# Reading substitutions in a minibinder against a Dyella DUF465 protein

Target, a DUF465 domain-containing protein from Dyella: MHVIAELEQRLRDSRRLMALEEEHLRRVRDAGLDSTDAEWLLELRRRYIERLESRHDHIVARRMTAHANANVPLSTVSNEEVPQPQGISSHTV

Starting design, a 73-residue minibinder: MSEKEKAIEKAKIQAIGSQYLLDLLEDGFLDTPEIKERYKKYLNNPLKELEKVGLEDDESAKAAKEVLKELNQ

Here is the predicted structure of the unmutated complex.
Amino acid sequence: MHVIAELEQRLRDSRRLMALEEEHLRRVRDAGLDSTDAEWLLELRRRYIERLESRHDHIVARRMTAHANANVPLSTVSNEEVPQPQGISSHTV
Amino acid sequence: MSEKEKAIEKAKIQAIGSQYLLDLLEDGFLDTPEIKERYKKYLNNPLKELEKVGLEDDESAKAAKEVLKELNQ
């Protein structure tokens, strides 16, 4: 219970920080500075939020699995390849 | 505004932006060596500029120092 509530609070805080980081990027651009690092910071923030959401979903799912059955502790393999659409791009019939 | 004052203002803007990295670092999110090296380089220069002019206690310089300490761990 505490872990879930703490992750939800951290998600709210990170979303607020993302808004502040967007404003910081605007200040960097208005100052005529190279904005590459501020843009990268926003990308890091987005990935961090996704990680927090994944951790939250994992803990919720693990509690549901532990309540019903403890079969799948490995559902979050860190390796994720984007599934490629199965399209026929050549005219191979 | 003189060129020196513009450089100080630039250093302050770069240094204060580092405060947004602290929660990411404390949670261990910035473990990639490439990310760490990138931000070490970007923070060392503005921090040195601020220290040259006696602004090592400025809010922006303090933020950069704290982030650099975390990046070097």

The site is mostly helical, mixing hydrophobic target residues (V28, L33, W40, L41, L44, Y48) with charged ones (D37, R45, R47, R51). Below, target residues are labelled as such, and all others belong to the binder. Each mutant is made from the running best and compared with it. All structures and binding outcomes here are computed predictions, not measurements.

## I13→V + F29→Y + L30→K

Problem: What's the binding verdict on I13→V + F29→Y + L30→K?

Solution: Unfavorable: much weaker predicted binding. Originally, I13 rests on target V28 and L33, F29 on target L44, R47, Y48 and R51, and L30 on target L44. The mutant cannot be placed reliably, and no single substitution can be blamed.

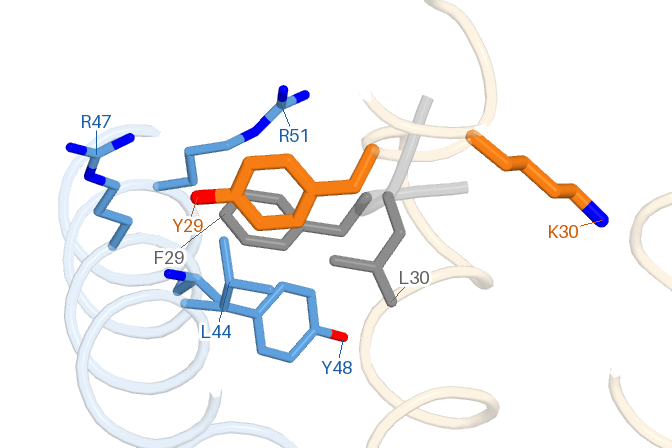
F29→Y and L30→K beside target L44, R47, Y48 and R51, with old side chains gray, new ones orange and target residues blue. In every panel, a dashed line is a polar contact in that particular model; only those that persist from model to model count as bonds in the text.

## R38→M

Problem: Is there any binding benefit from R38→M?

Solution: None. It's a predicted liability. R38 forms a salt bridge with target D37 and lies against target W40. The mutant's pose is uncertain, but neutral methionine cannot keep that bridge, which probably explains the loss.

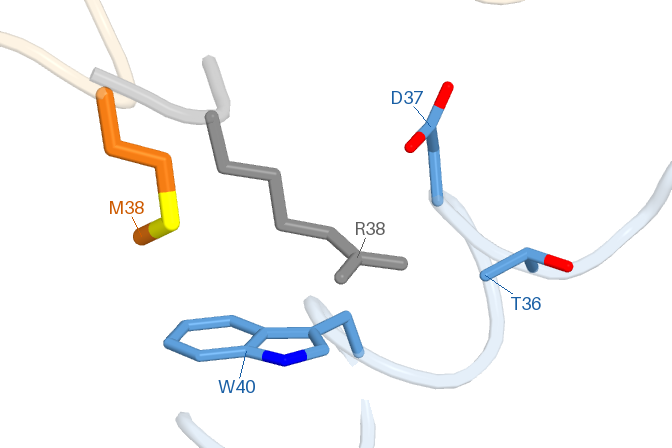
R38→M beside target T36, D37 and W40.

## Y39→F

Problem: Does Y39→F reduce affinity for the target?

Solution: No, predicted affinity increases. Removing the hydroxyl gives up hydrogen bonds to the backbone of target D37 and L41, while the ring stays against target W40 and L44. Burying a polar group here may cost more than those bonds repay. This mutant becomes the running best.

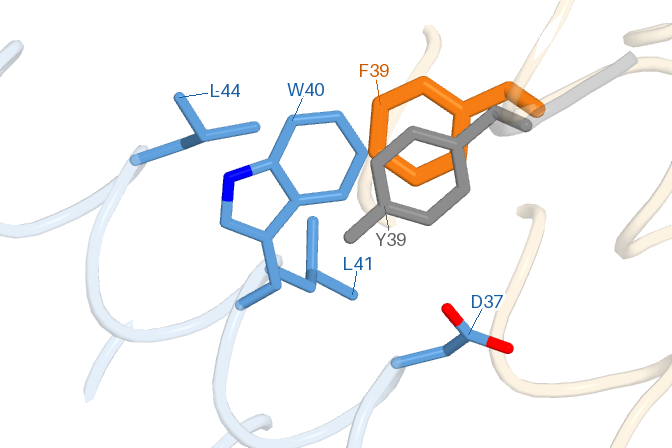
Y39→F among target D37, W40, L41 and L44.

## I13→Y

Problem: Does I13→Y compromise binding?

Solution: Yes, predicted binding is severely compromised. In the first helix, I13 nestles against target V28 and L33 and makes a backbone hydrogen bond with target H24. No dependable pose emerges with tyrosine, whose ring may be too bulky for this patch.

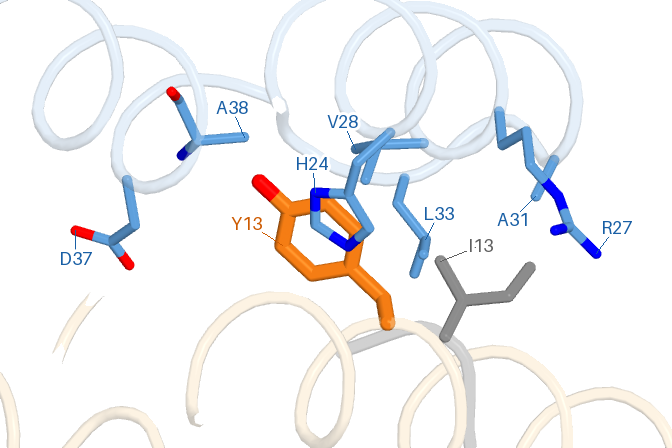
I13→Y laid onto the earlier pose, near target H24, R27, V28, A31 and L33.

## Q14→Y + I16→G

Problem: What's the binding verdict on Q14→Y + I16→G?

Solution: Unfavorable: weaker modelled binding. Y14 keeps glutamine's contact with target L33 and adds a hydrogen bond to the backbone of target D34. In the following loop, G16 loses isoleucine's glancing contact with target H24. These small changes do not clearly explain the decline.

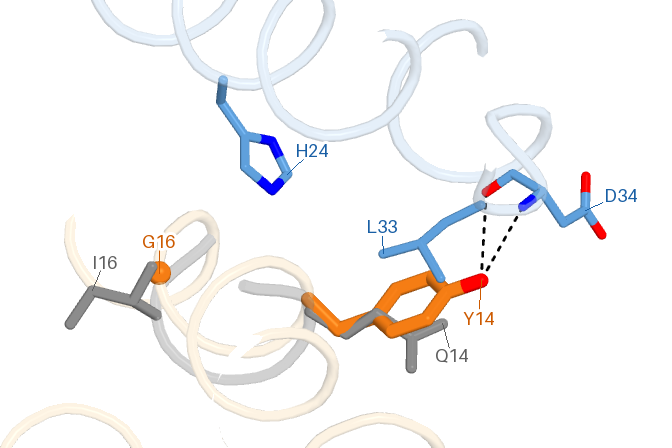
Q14→Y and I16→G beside target H24, L33 and D34.

## L22→V + D23→S + L24→V

Problem: Is there any binding benefit from L22→V + D23→S + L24→V?

Solution: None. It's a major predicted liability. In the second helix, L22 has no lasting target contact, D23 pairs with target R45, and L24 leans on target R45 and Y48. The mutant has no trustworthy pose. The lost charge and valine's poor helix propensity could both contribute.

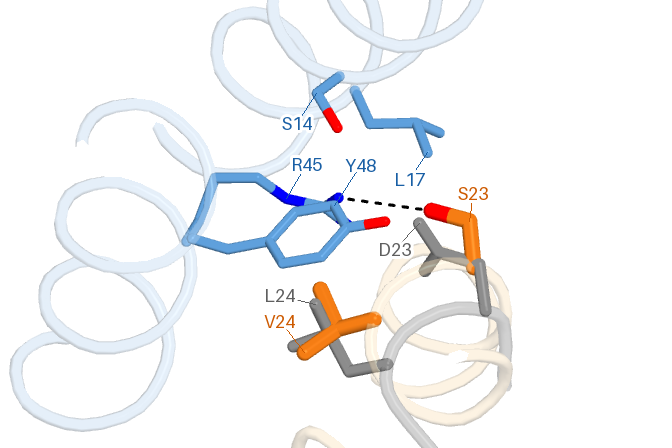
D23→S and L24→V near target S14, L17, R45 and Y48.

## F29→M + D31→E + P46→V

Problem: Does F29→M + D31→E + P46→V reduce affinity?

Solution: No, computed affinity rises. Loop residue M29 keeps phenylalanine's contacts with target R47, Y48 and R51 but leaves target L44. Positions 31 and 46 make no sustained target contact before or after. Elsewhere, I16 settles against target H24 and R27 and Y42 against target L41, while Y20 leaves target H24.

A flexible methionine, or removing proline from the third helix, might improve the fit, but neither is tested alone. All three substitutions enter the running best.

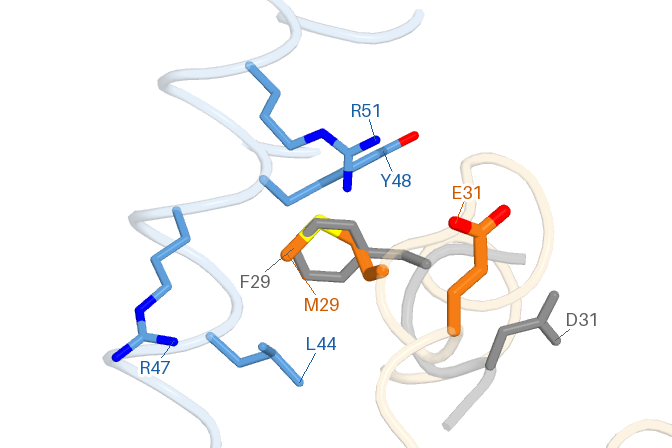
F29→M and D31→E near target L44, R47, Y48 and R51.

## I16→G

Problem: Does I16→G alone compromise binding?

Solution: Yes, binding is predicted to weaken. I16 lies against target H24 and R27, whereas glycine only grazes that histidine. Lost packing or a floppier loop is a plausible cost.

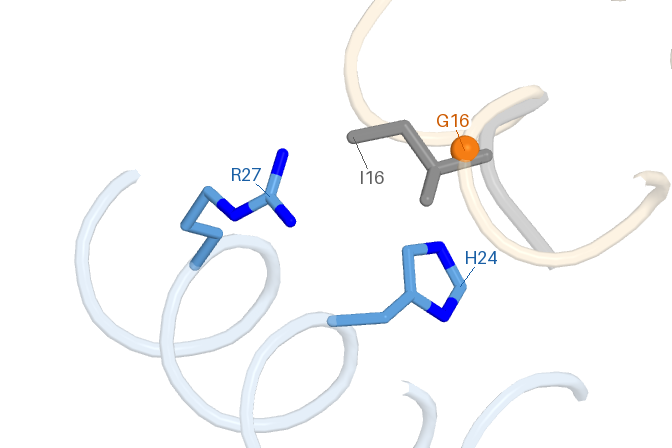
I16→G beside target H24 and R27.

## L24→D + E26→Y

Problem: What's the binding verdict on L24→D + E26→Y?

Solution: Unfavorable: weaker binding is expected. D24 trades leucine's packing against target R45 and Y48 for a salt bridge with that arginine and contact with target L17. Position 26, previously brushing target R10, now meets target Y48. E31 gains a bridge to target R51, but D23 and Y20 lose their bonds to target R45, so the gains may merely displace better interactions.

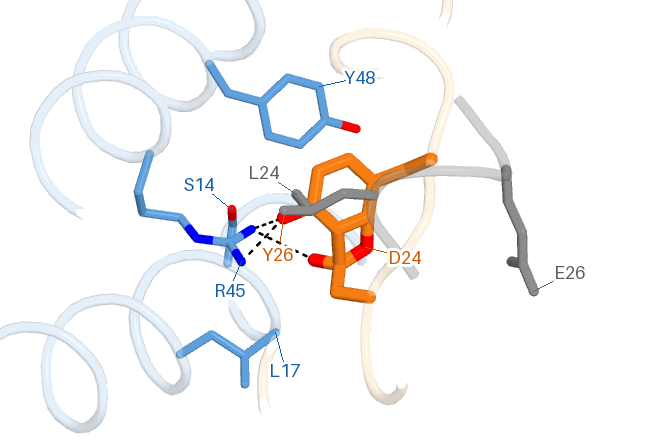
L24→D and E26→Y near target L17, R45 and Y48, with the old binder laid onto the new pose.

## I16→G + I35→D

Problem: Is there any binding benefit from I16→G + I35→D?

Solution: Yes, a large predicted benefit. In the third helix, D35 gives up isoleucine's contact with target W40, stays against target L44 and forms a salt bridge with target R47. G16 again only skims target H24, which now hydrogen-bonds with Q14 and Y20.

Since I16→G alone hurts the same design, the gain points to D35, probably through charge pairing. Whether glycine helps alongside it is unknown. Both substitutions join the running best.

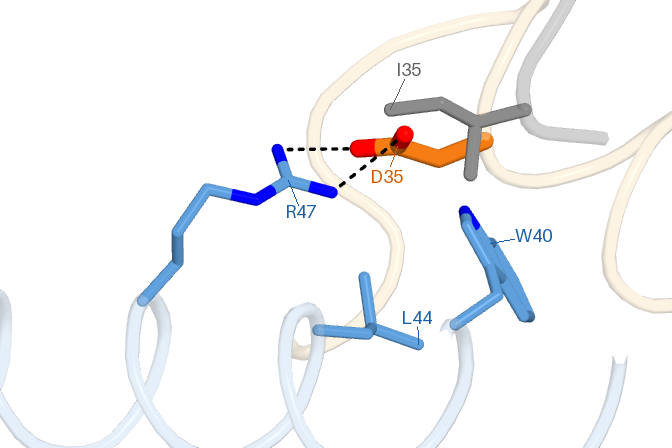
I35→D beside target W40, L44 and R47.

## D23→L + L24→Y + E26→Q

Problem: Does D23→L + L24→Y + E26→Q reduce affinity?

Solution: Yes, modelled affinity falls. In the running best, E26 now bridges to target R45, hydrogen-bonds to target S14 and lies against target L17 and Y48. Neutral Q26 holds none of these contacts, one plausible cause.

Y24 keeps leucine's contact with target L41, reaches target L44 and hydrogen-bonds to target E21, but loses a backbone bond with target R45. Position 23 only brushes target L17 either way.

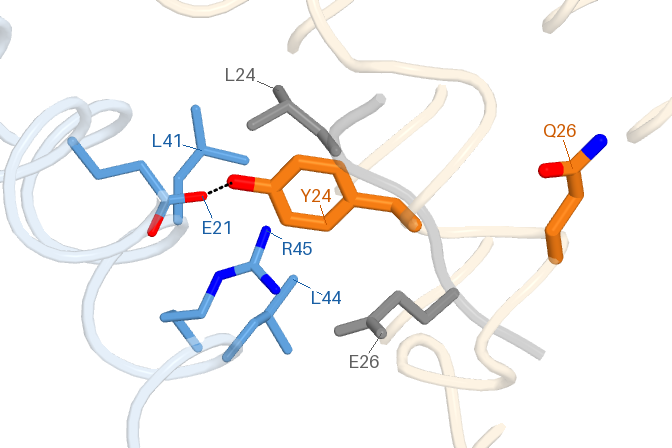
L24→Y and E26→Q near target E21, L41, L44 and R45, with the old binder laid onto the new pose.

## M29→V + F39→Y + Y42→R

Problem: Does M29→V + F39→Y + Y42→R compromise binding?

Solution: Yes, computed binding suffers. V29 retains methionine's current packing against target L44, R45 and Y48 but loses a backbone hydrogen bond with target R51. Positions 39 and 42 both let go of target L41. This fits the earlier preference for F39, although the effects cannot be separated.

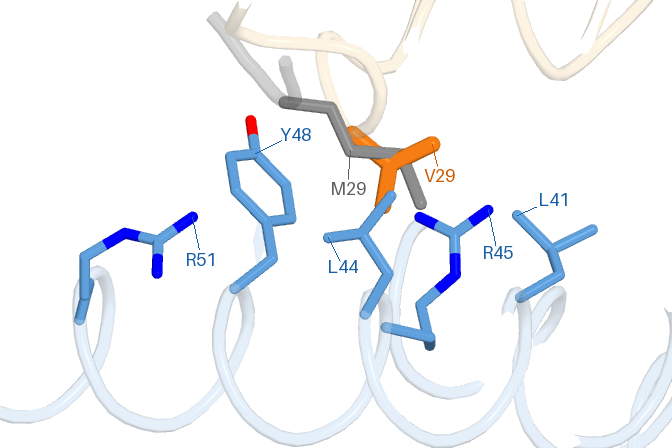
M29→V near target L44, R45, Y48 and R51.

## I13→Y + R38→H

Problem: What's the binding verdict on I13→Y + R38→H?

Solution: Unfavorable: far weaker predicted binding. Y13 still touches target R27 and A31 but loses target V28 and L33. H38 stays against target W40 and hydrogen-bonds to it, yet lacks the salt bridge to target D37. Both changes echo earlier losses at these positions.

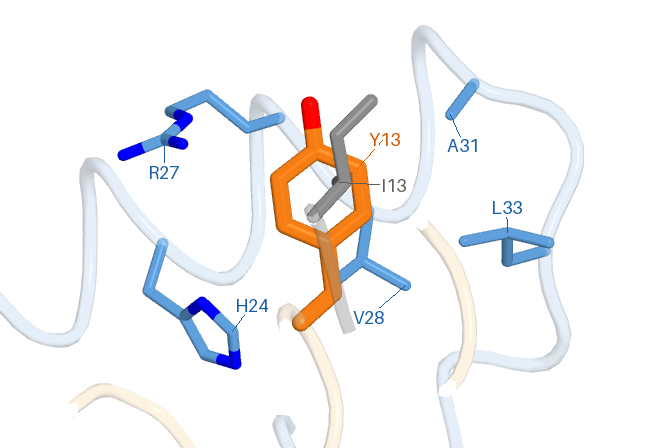
I13→Y beside target H24, R27, V28, A31 and L33.

## L30→K

Problem: Is there any binding benefit from L30→K alone?

Solution: None. It's predicted to be a serious liability. Leucine only grazes target L44, and lysine only grazes target R51, so direct contacts explain little. A positive charge may be unwelcome near the target's arginines, or leucine may support the binder's own loop.

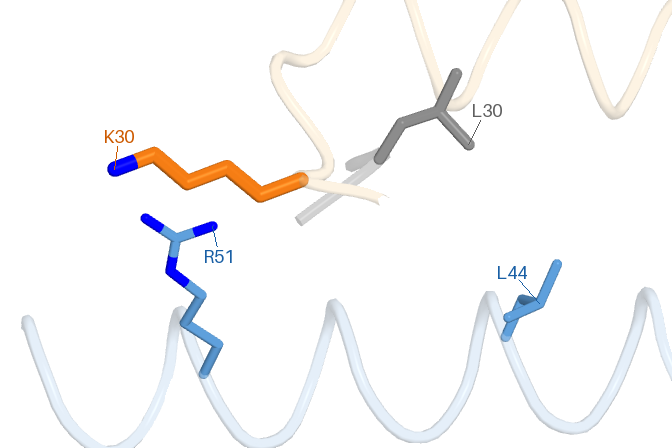
L30→K near target L44 and R51.

## A15→Q + L30→F + E31→I

Problem: Does A15→Q + L30→F + E31→I reduce affinity?

Solution: Yes, predicted affinity drops sharply. A15 and L30 make only light contact with target H24 and L44, respectively, while E31 forms a salt bridge with target R51. Isoleucine cannot replace that bridge, but without a reliable mutant pose the cause remains open.

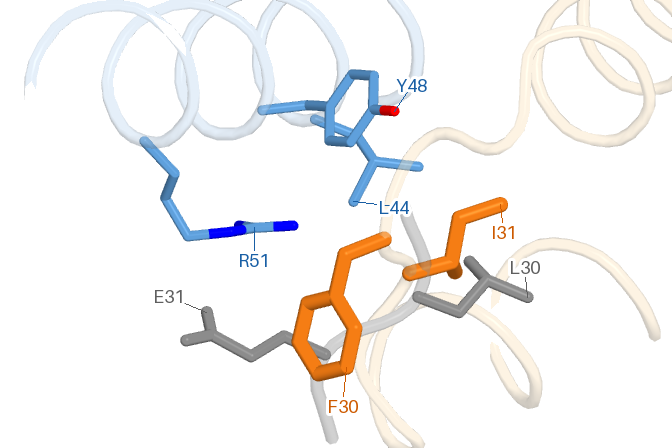
E31→I and L30→F laid onto the earlier pose, near target L44, Y48 and R51.

## I13→M + E31→M + D35→E

Problem: Does I13→M + E31→M + D35→E compromise binding?

Solution: Yes, modelled binding is badly compromised. M13 loses target R27, M31 forfeits the bridge to target R51, and E35 keeps the bridge to target R47 but leaves target L44. The binder shifts, and Q14 loses its hold on target H24, L33 and D34. Keeping an acid at 35 is apparently not enough to offset these changes.

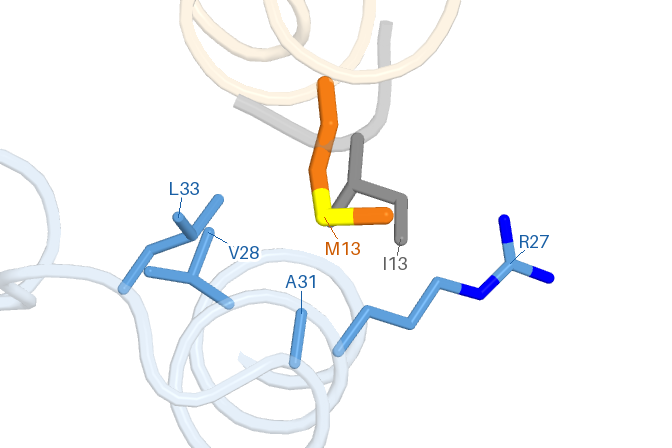
I13→M beside target R27, V28, A31 and L33.

## I13→Y + E31→Y + D35→L

Problem: What's the binding verdict on I13→Y + E31→Y + D35→L?

Solution: Unfavorable: much weaker computed binding. Y13 hydrogen-bonds to target R27 but abandons target V28, A31 and L33. Y31 rests on target Y48 and R51, and L35 on target L44, but the salt bridges to target R51 and R47 disappear. Packing seems a poor replacement for charge, though Y13 could account for much of the loss.

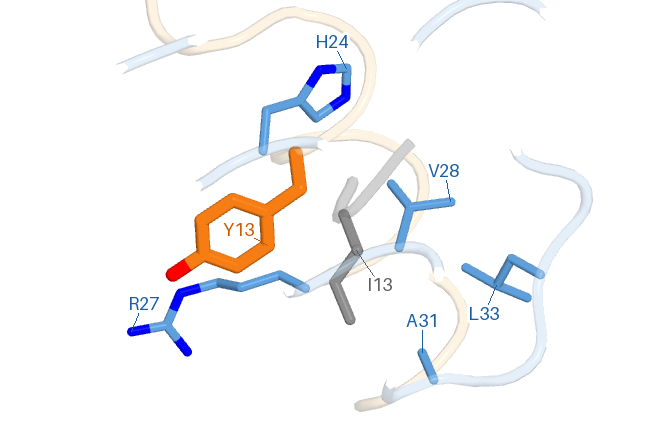
I13→Y near target H24, R27, V28, A31 and L33.

## D35→V

Problem: Is there any binding benefit from D35→V?

Solution: None. It's a large predicted liability. Valine touches target W40 but loses both the contact with target L44 and the salt bridge to target R47. This lone substitution reinforces the inference that aspartate's charge pairing matters, although valine may also suit the helix poorly.

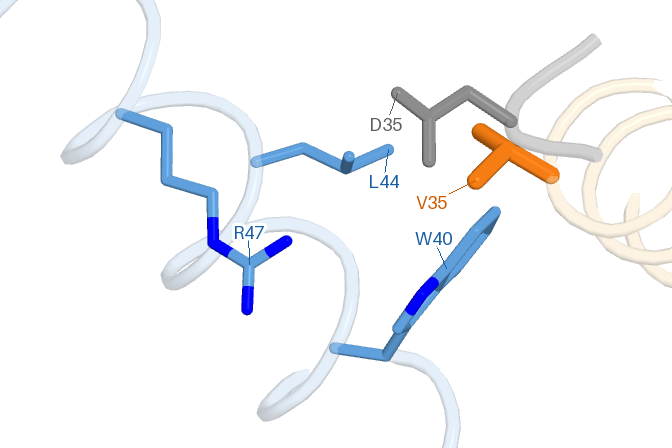
D35→V beside target W40, L44 and R47.

## What this target wants from a binder

The overall best carries I16→G + F29→M + D31→E + I35→D + Y39→F + P46→V. It is predicted to bind far better than the starting design, with a confidently modelled interface.

Final design: MSEKEKAIEKAKIQAGGSQYLLDLLEDGMLETPEDKERFKKYLNNVLKELEKVGLEDDESAKAAKEVLKELNQ

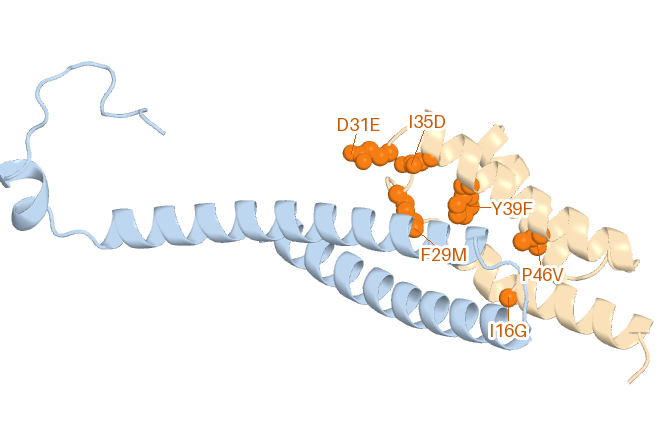
The final complex, with the target pale blue, the binder pale orange and side chains that differ from the start as orange spheres.

The predictions favor acidic side chains facing the target's arginines. The clearest case is D35 opposite target R47. E26 opposite target R45 and E31 opposite target R51 fit the pattern, though they are only changed in combinations. Opposite the acidic target D37, the favored partner is R38.

For packing, the predictions favor isoleucine at 13 against target V28, A31 and L33, and phenylalanine at 39 against target W40 and L41. With less direct evidence, they support M29 against target L44, R45 and Y48, and L24 and Y42 against target L41. Q14 and Y20 add hydrogen bonds to target H24.

The predictions disfavor tyrosine at 13 or 39, lysine at 30, and removing the charge at 35 or 38. Glycine at 16 is unfavorable alone and is carried forward only alongside D35.